Engineer: The surface this nanobody covers combines a helical patch with neighboring strands rich in charged side chains. It belongs to a putative pyridoxamine 5'-phosphate oxidase domain-containing protein from a Chloroflexota bacterium.

Target: MPTLEQLEEQTKVAEELWMTTRRPDGGSASYPLWFVLDGQRLYILAAESSSEVSDVKQDSRVDVAIGAVDSPDRLAMIADVMEEESWVPMMIDLLQKKYAGAHAERMDRTSQAAQSGHVIIKLKPAE

Starting binder: QVQLVESGGGSVQAGGSLRLSCAASGSVEYIRVVGWFRQAPGKEREGVAALLISDGYTYYADSVKGRFTVSLDNAKNTVYLQMNSLKPEDTALYYCAALADDDENDDDGDDGSYWGQGTQVTVSA

Modelled complex:
């Protein structure tokens, strides 16, 4: 089982990190992510109106996978959409600086999801 | 639980300097981000500077880059904001804030955000 620290190491070499949510209809949906890993938490930017935000608000249980959406390197996590918006500009700056250059293609997908009305989704390991 | 107490605010003339301090107590081992925010009368609160604990990465708002420096003294659990070349536009109530990942707050929908009471900075022309 990967640790959160192994996840951060693998973003330097892996192309994708995936969050899989639970949908209202009983299915699932998967989203490629850029993140800030800090201690036991992942911090993710998403558009307030996005599917991942509505999924997470309905059901906070998600899986995070490294490399591919069906990767066995997975963590069960709990997602919470942060109501406090004051941290958003700093998180945008951090993601842009931490992942710019070598990760520009992945940043574009995240930027498209977050182009208007951003929120932070905070992920922690499920117990 | 994290508690944050700011100090060092006051009045200075434009061009002057102040150093704000923020003492953290409680579950300080779970703090991941510390930062400074400010709110002027009639305006929305804005981020000024922040520091990511794990790697020392710093953020500064464009309006303060080159004038303000955020720093951390781990031994004292204290965050500083050195404010140089102050302008009347920097007049505001300054808040210390922290983003923590302590496990006990997550069951309530808590954001993990902790805020001080604020310290006033007034810069006269």

Analyst: All structures and binding outcomes here are computed, not measured. Numbering is sequential along each chain, not an antibody scheme. The target's helical patch includes W87, M90, D93 and L94, while its strands carry R41, Y43, D80, M82, K122 and K124.

Engineer: Substitutions are always the binder's, and each trial builds on the running best. First come Y57S and S113T. In CDR2, Y57 hydrogen-bonds to target D93 and lies against L94 and K97; in CDR3, S113 hydrogen-bonds to W87. Keep or toss?

Analyst: Either; predicted binding is about the same, so the start stands. S57 only grazes target L94, while T113 keeps its bond and adds packing with E84 and W87. Loss and gain may cancel.

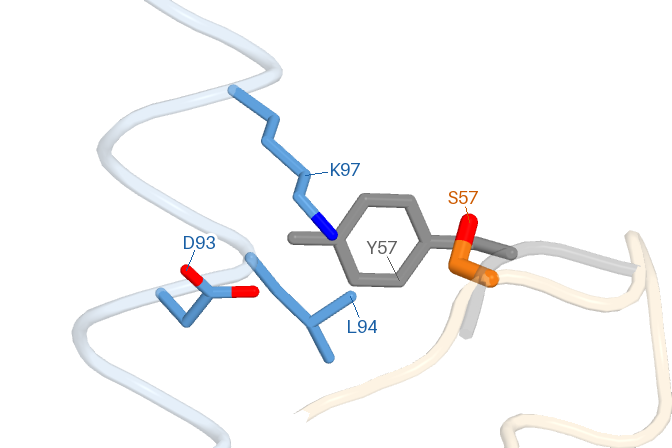
Y57S by target D93, L94 and K97, with the old side chain gray, the new orange and target residues blue. Only one of the repeated predictions is pictured each time, with dashes for its possible hydrogen bonds; the discussion ignores those that don't recur across predictions.

Engineer: Weaker or stronger with V33L, L99M and G112F? CDR1's V33 touches target W87 and M90, L99 touches Y43 and W87, and G112 skims K122.

Analyst: Neither, as modelled, so none is kept. The pose shifts: L33 meets target L94, M99 meets W87 and M91, and F112 covers W87 and M90. Framework R45 loses its polar contacts, perhaps offsetting the new packing.

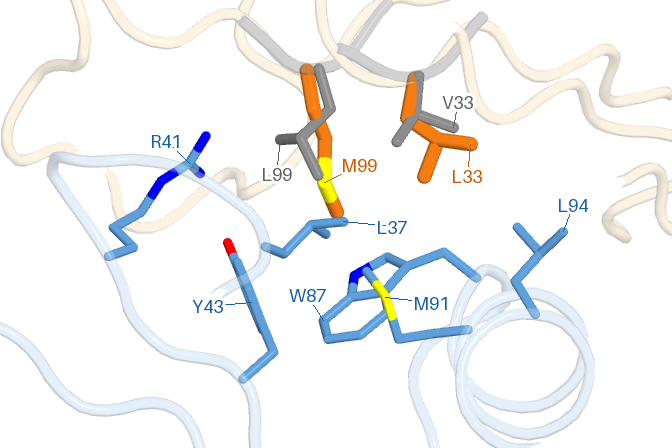
L99M and V33L near target Y43, W87 and L94, with the old binder laid onto the new pose.

Engineer: Give me a call on Y57D, D101W and D106L. Y57 holds the helix, D101 contacts target Q40 and R41, and D106 forms salt bridges with R41 and K124.

Analyst: Cut; predicted binding worsens. W101 spreads over target R41 and K122 through K124, but D57 and L106 make only glancing contact. Added bulk apparently cannot repay the lost ring and salt bridges.

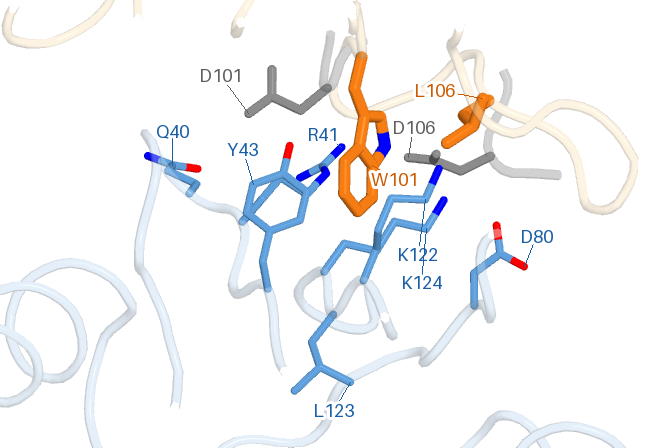
D101W and D106L near target R41, K122 and K124.

Engineer: N105 has no steady contact. Is N105D likely to harm binding?

Analyst: No, likely neutral in the prediction, and it is left out. D105 pairs with target K124 while binder D106 loses that partner, so the salt bridge merely changes hands.

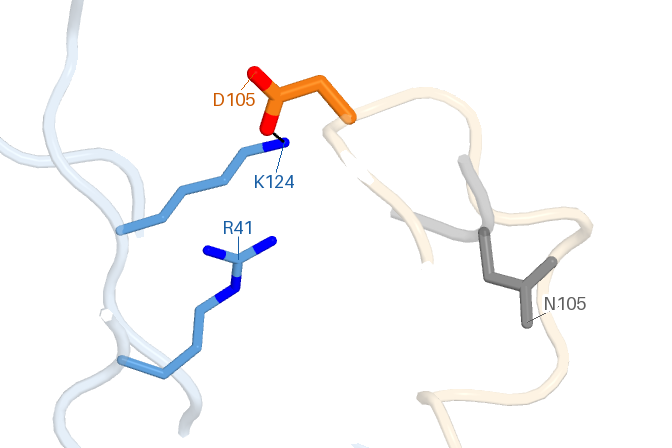
N105D near target R41 and K124, with the old binder laid onto the new pose.

Engineer: R32 rests against target D38 and G39, and both A97 and L99 against W87. R32H, A97V and L99Y: keep or toss?

Analyst: Toss; predicted binding is far worse. V97 and Y99 still reach target W87, but the pose shifts, H32 hardly engages and binder R45 loses E84 and S86. Crowding around W87 is one possible cause.

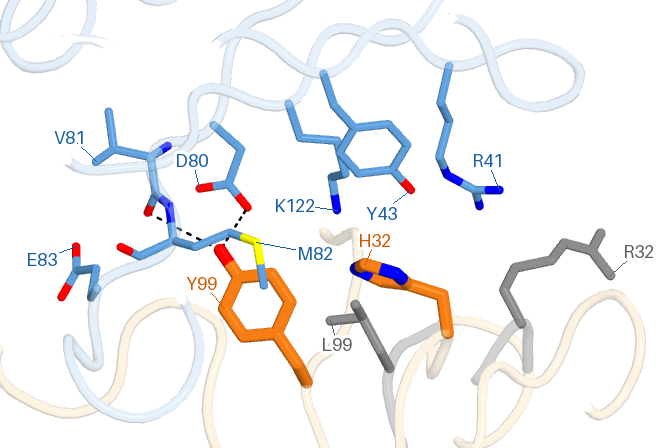
L99Y and R32H near target R41, Y43 and M82.

Engineer: A97L, L99W and S113T change three residues that contact target W87. Weaker or stronger?

Analyst: Predicted to be much weaker, and discarded. No reliable pose emerges, so contacts cannot explain it. Enlarging 97 and 99 together may leave the target's tryptophan too little room.

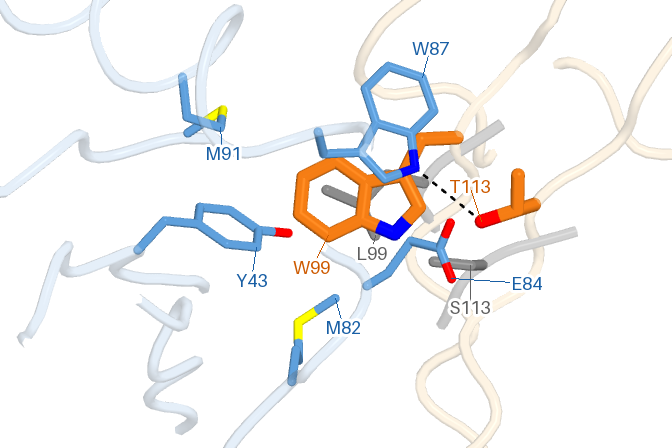
L99W and S113T near target Y43, E84 and W87.

Engineer: Your call on V34M, D101E and D106P? V34 lacks steady contact, D101 meets target Q40 and R41, and D106 pairs with R41 and K124.

Analyst: Indifferent; computed binding is flat, and the start stays. M34 and P106 have no steady partners, but E101 forms a salt bridge with target R41, possibly compensating for those lost at 106.

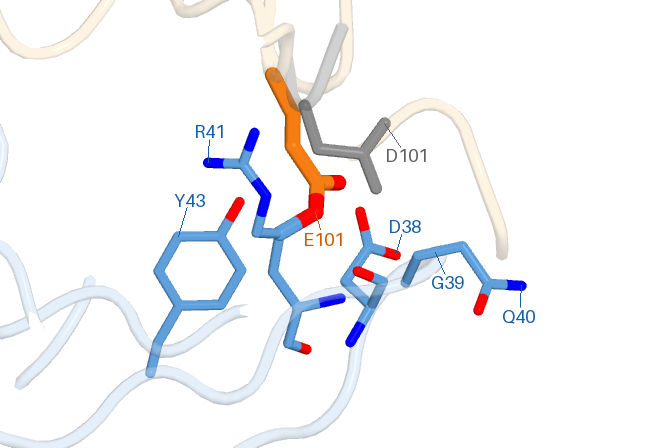
D101E near target Q40, R41 and Y43.

Engineer: Is S113T alone likely to be harmful? The serine hydrogen-bonds to target W87.

Analyst: No, it is predicted to help, and becomes the running best. Threonine retains the bond and nestles against target E84 and W87. Its extra methyl probably fills space while the hydroxyl keeps its job, although a few contacts elsewhere fade.

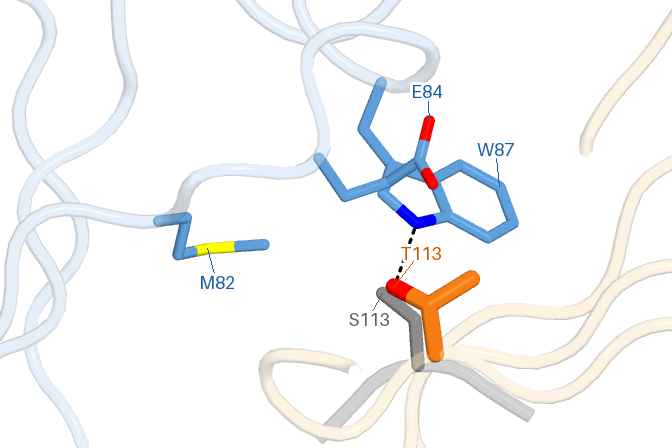
S113T near target M82, E84 and W87.

Engineer: V33 touches target W87 and M90, D55 has no steady partner, and D101 now pairs with R41. Keep or toss V33M, D55E and D101E?

Analyst: Either; modelled binding hardly moves, so they are not adopted. M33 adds target Y43, E55 brushes L37, and E101 repeats an existing salt bridge, apparently too little to matter.

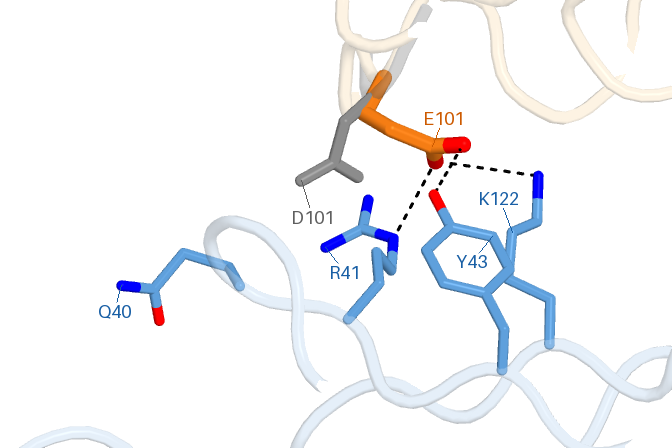
D101E near target R41, Y43 and K122.

Engineer: Weaker or stronger with A50N, Y59V and D111E? A50 touches target M90, Y59 covers P89, M90 and D93, and D111 hydrogen-bonds through the backbone of E83 and E84, and to K122.

Analyst: Weaker by prediction, so all are dropped. N50 adds target W87, V59 loses P89, and E111 trades the backbone bonds for Y43 and a K122 salt bridge. Either loss could outweigh the gains.

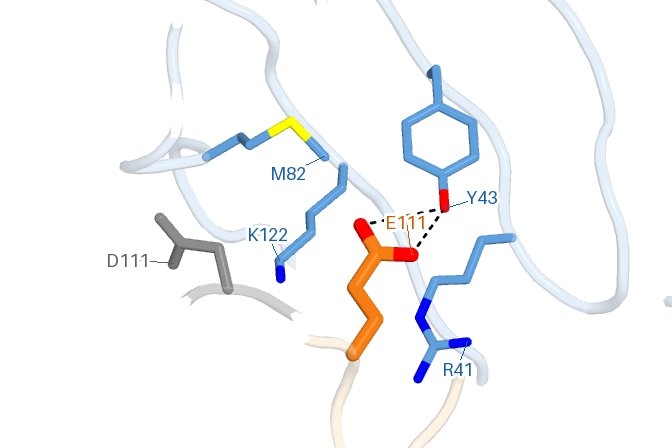
D111E near target R41, Y43 and K122, with the old binder laid onto the new pose.

Engineer: Call Y57F, L99M and G109Y. Y57 hydrogen-bonds to target D93 and the L94 backbone, L99 touches M82 and W87, and G109 skims E83.

Analyst: Cut; expected binding worsens. Y109 gains target I78 and K124, but M99 loses M82, and F57, lacking a hydroxyl, loses both bonds. That may matter, though nothing isolates it.

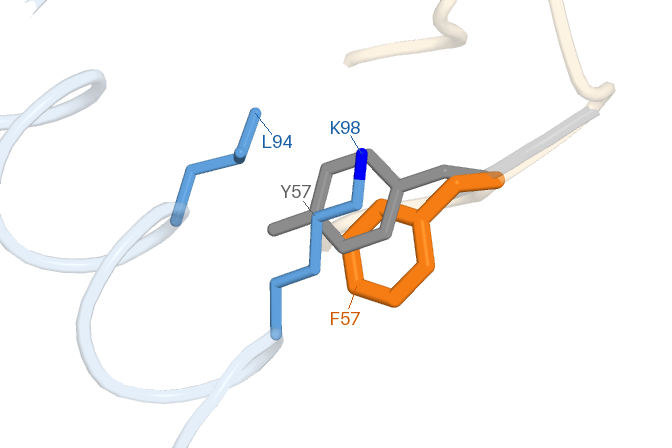
Y57F near target L94 and K98, with the old binder laid onto the new pose.

Engineer: Are R32L, A98L and D106F likely to hurt? The old residues only brush the target: R32 at D38 and G39, A98 at W87, D106 at K124.

Analyst: No, they are predicted neutral and not retained. Both leucines stay marginal. F106 lies across target I78, D80, K122 and K124, but this largely charged surface may offer a ring little reward.

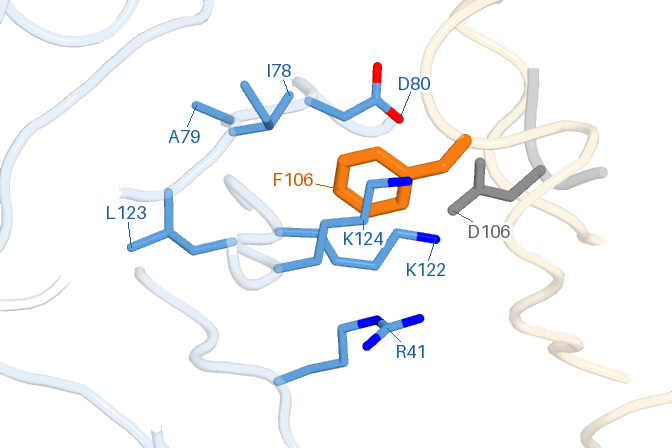
D106F near target I78, D80, K122 and K124.

Engineer: D101N removes the charge paired with target R41. Keep or toss?

Analyst: Either; computed binding is about level, so D101 stays. N101 still touches target R41 and hydrogen-bonds to Y43 and the G39 backbone, plausibly replacing the salt bridge.

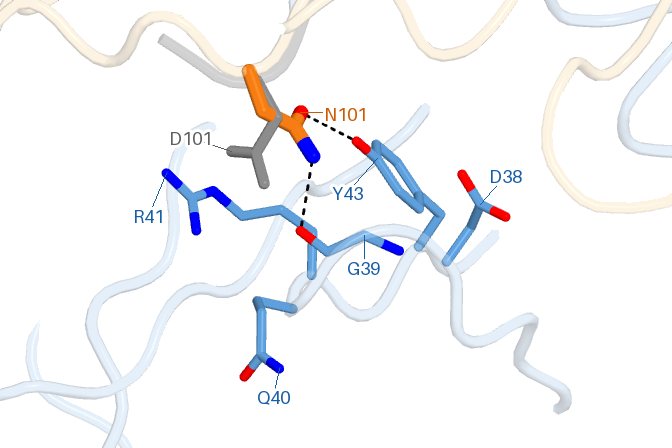
D101N near target G39, R41 and Y43.

Engineer: V33 and A50 both touch target M90, V33 also meets W87, and L52 grazes D38 and L94. Weaker or stronger with V33M, A50R and L52M?

Analyst: Stronger in the prediction, giving a new running best. R50 lies along target M90 and L94, bonds to the M90 backbone and pairs with D93. M52 settles against D38 and L94, and M33 keeps W87. Long, flexible side chains seem to suit this helix, though the credit is shared.

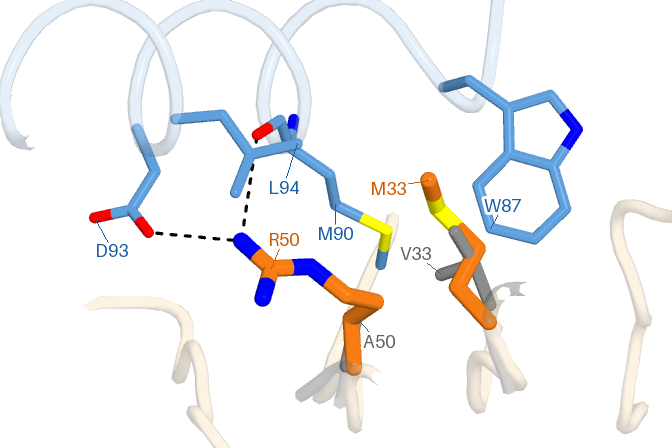
A50R and V33M near target W87, M90, D93 and L94.

Engineer: What is your call on R50Y, D111V and T113H? R50 pairs with target D93, D111 bonds to E83, E84 and K122, and T113 to W87.

Analyst: Cut; predicted binding worsens sharply. Y50 finds target S86, W87 and M90 but loses D93, V111 has no steady contact, and H113 retains only E84. Removing several polar anchors together is the likely cost.

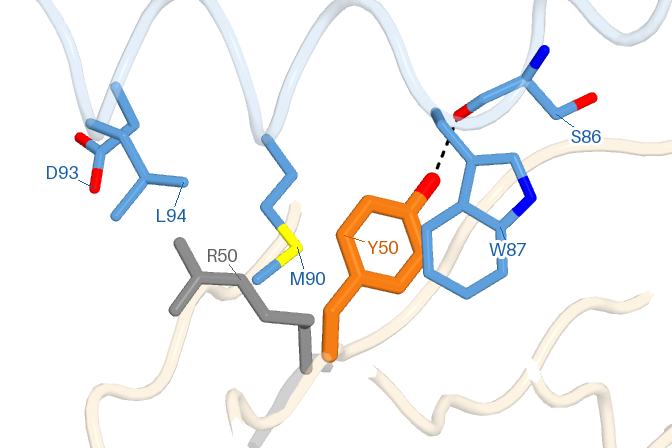
R50Y near target S86, W87, M90 and D93.

Engineer: A97 touches target W87, and L99 touches Y43, M82 and W87. Are A97Y and L99F likely to be harmful?

Analyst: Yes, severely so by prediction, and they are rejected. The pose is too uncertain to read contacts. Again a larger residue at 97 accompanies a large ring at 99, suggesting crowding without showing which is responsible.

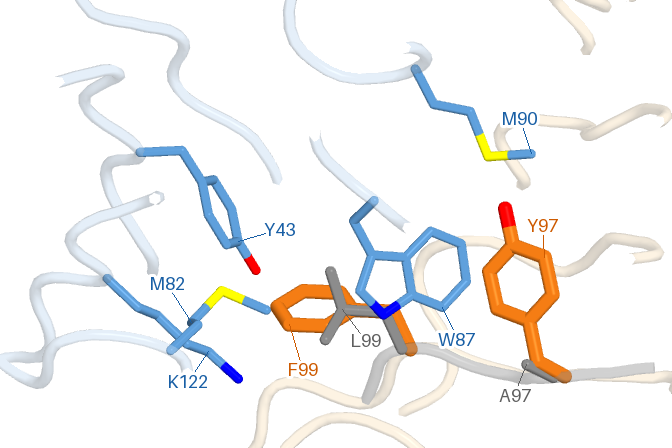
L99F and A97Y near target Y43, M82 and W87, with the variant laid onto the earlier design's pose.

Engineer: D55 now pairs with target K97, L99 touches Y43, M82 and W87, and D101 touches R41. D55E, L99H and D101E: keep or toss?

Analyst: Keep; predicted binding improves, and this is the running best. In a shifted pose, E101 bridges target R41 and K122, while H99 retains M82 and W87 and hydrogen-bonds to K122. E55 makes a backbone bond to D38, despite like charges nearby. Both glutamates appeared in a neutral trial, so histidine or the changed surroundings may make the difference.

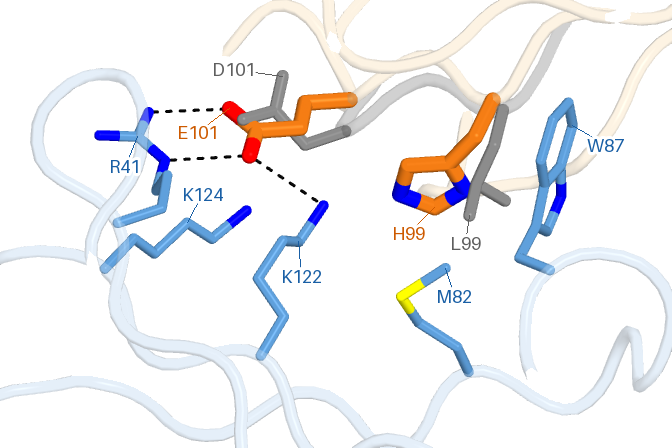
D101E and L99H near target R41, W87 and K122, with the old binder laid onto the new pose.

Engineer: Weaker or stronger with D107N and D111S? D107 has no steady contact; D111 now pairs with target K122 and K124 but sits against D80.

Analyst: Stronger, as modelled, and both are kept. S111 hydrogen-bonds to target D80, and N107 brushes I78 and E127. Relieving repulsion in this acidic loop may outweigh the lost salt bridges.

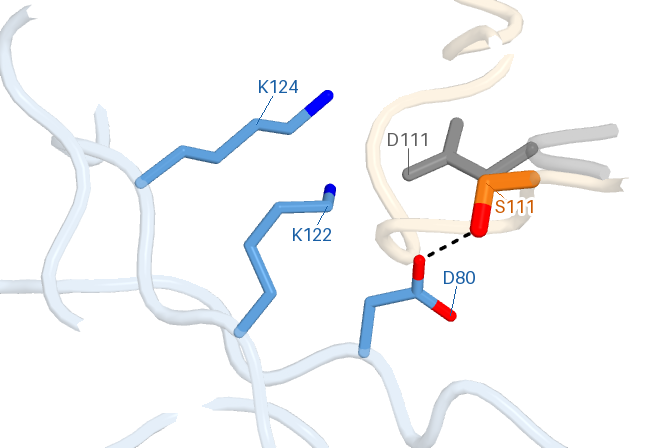
D111S near target D80, K122 and K124.

Engineer: Which design is best overall?

Analyst: That one, predicted to bind far better than the start, with a confident interface. It carries V33M, A50R, L52M, D55E, L99H, D101E, D107N, D111S and S113T.

Final binder: QVQLVESGGGSVQAGGSLRLSCAASGSVEYIRMVGWFRQAPGKEREGVARLMISEGYTYYADSVKGRFTVSLDNAKNTVYLQMNSLKPEDTALYYCAAHAEDDENDNDGDSGTYWGQGTQVTVSA

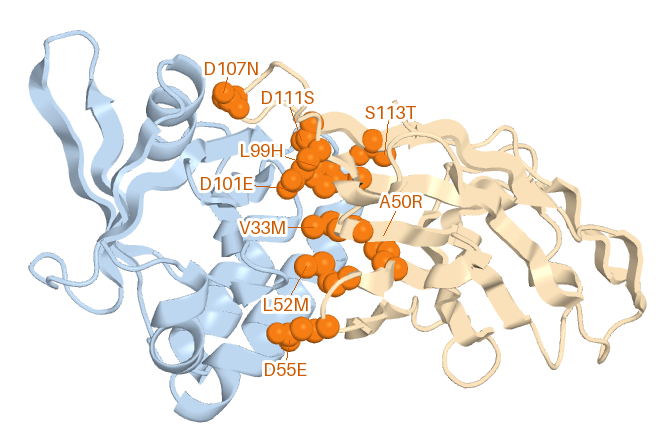
The final complex, with the target pale blue, the binder pale orange and side chains that differ from the start as orange spheres.

Engineer: So what does this target want from a binder?

Analyst: The predictions favor surrounding target W87 closely with binder M33, a small A97, a compact H99 and T113, the only substitution shown to help alone. Along the helix they favor long side chains at binder 50 and 52 over target M90, plus tyrosines at 57 and 59 by D93. R50 ends up without its salt bridge, so its reach may matter as much as its charge.

On the strands, they favor glutamate at binder 101 for target R41 and K122, and a small, neutral hydrogen-bonding residue at 111 beside D80. They disfavor enlarging 97 while putting a large aromatic at 99, and stripping several polar anchors at once. Extra hydrophobic bulk over the target's lysines brings no predicted gain in these combinations.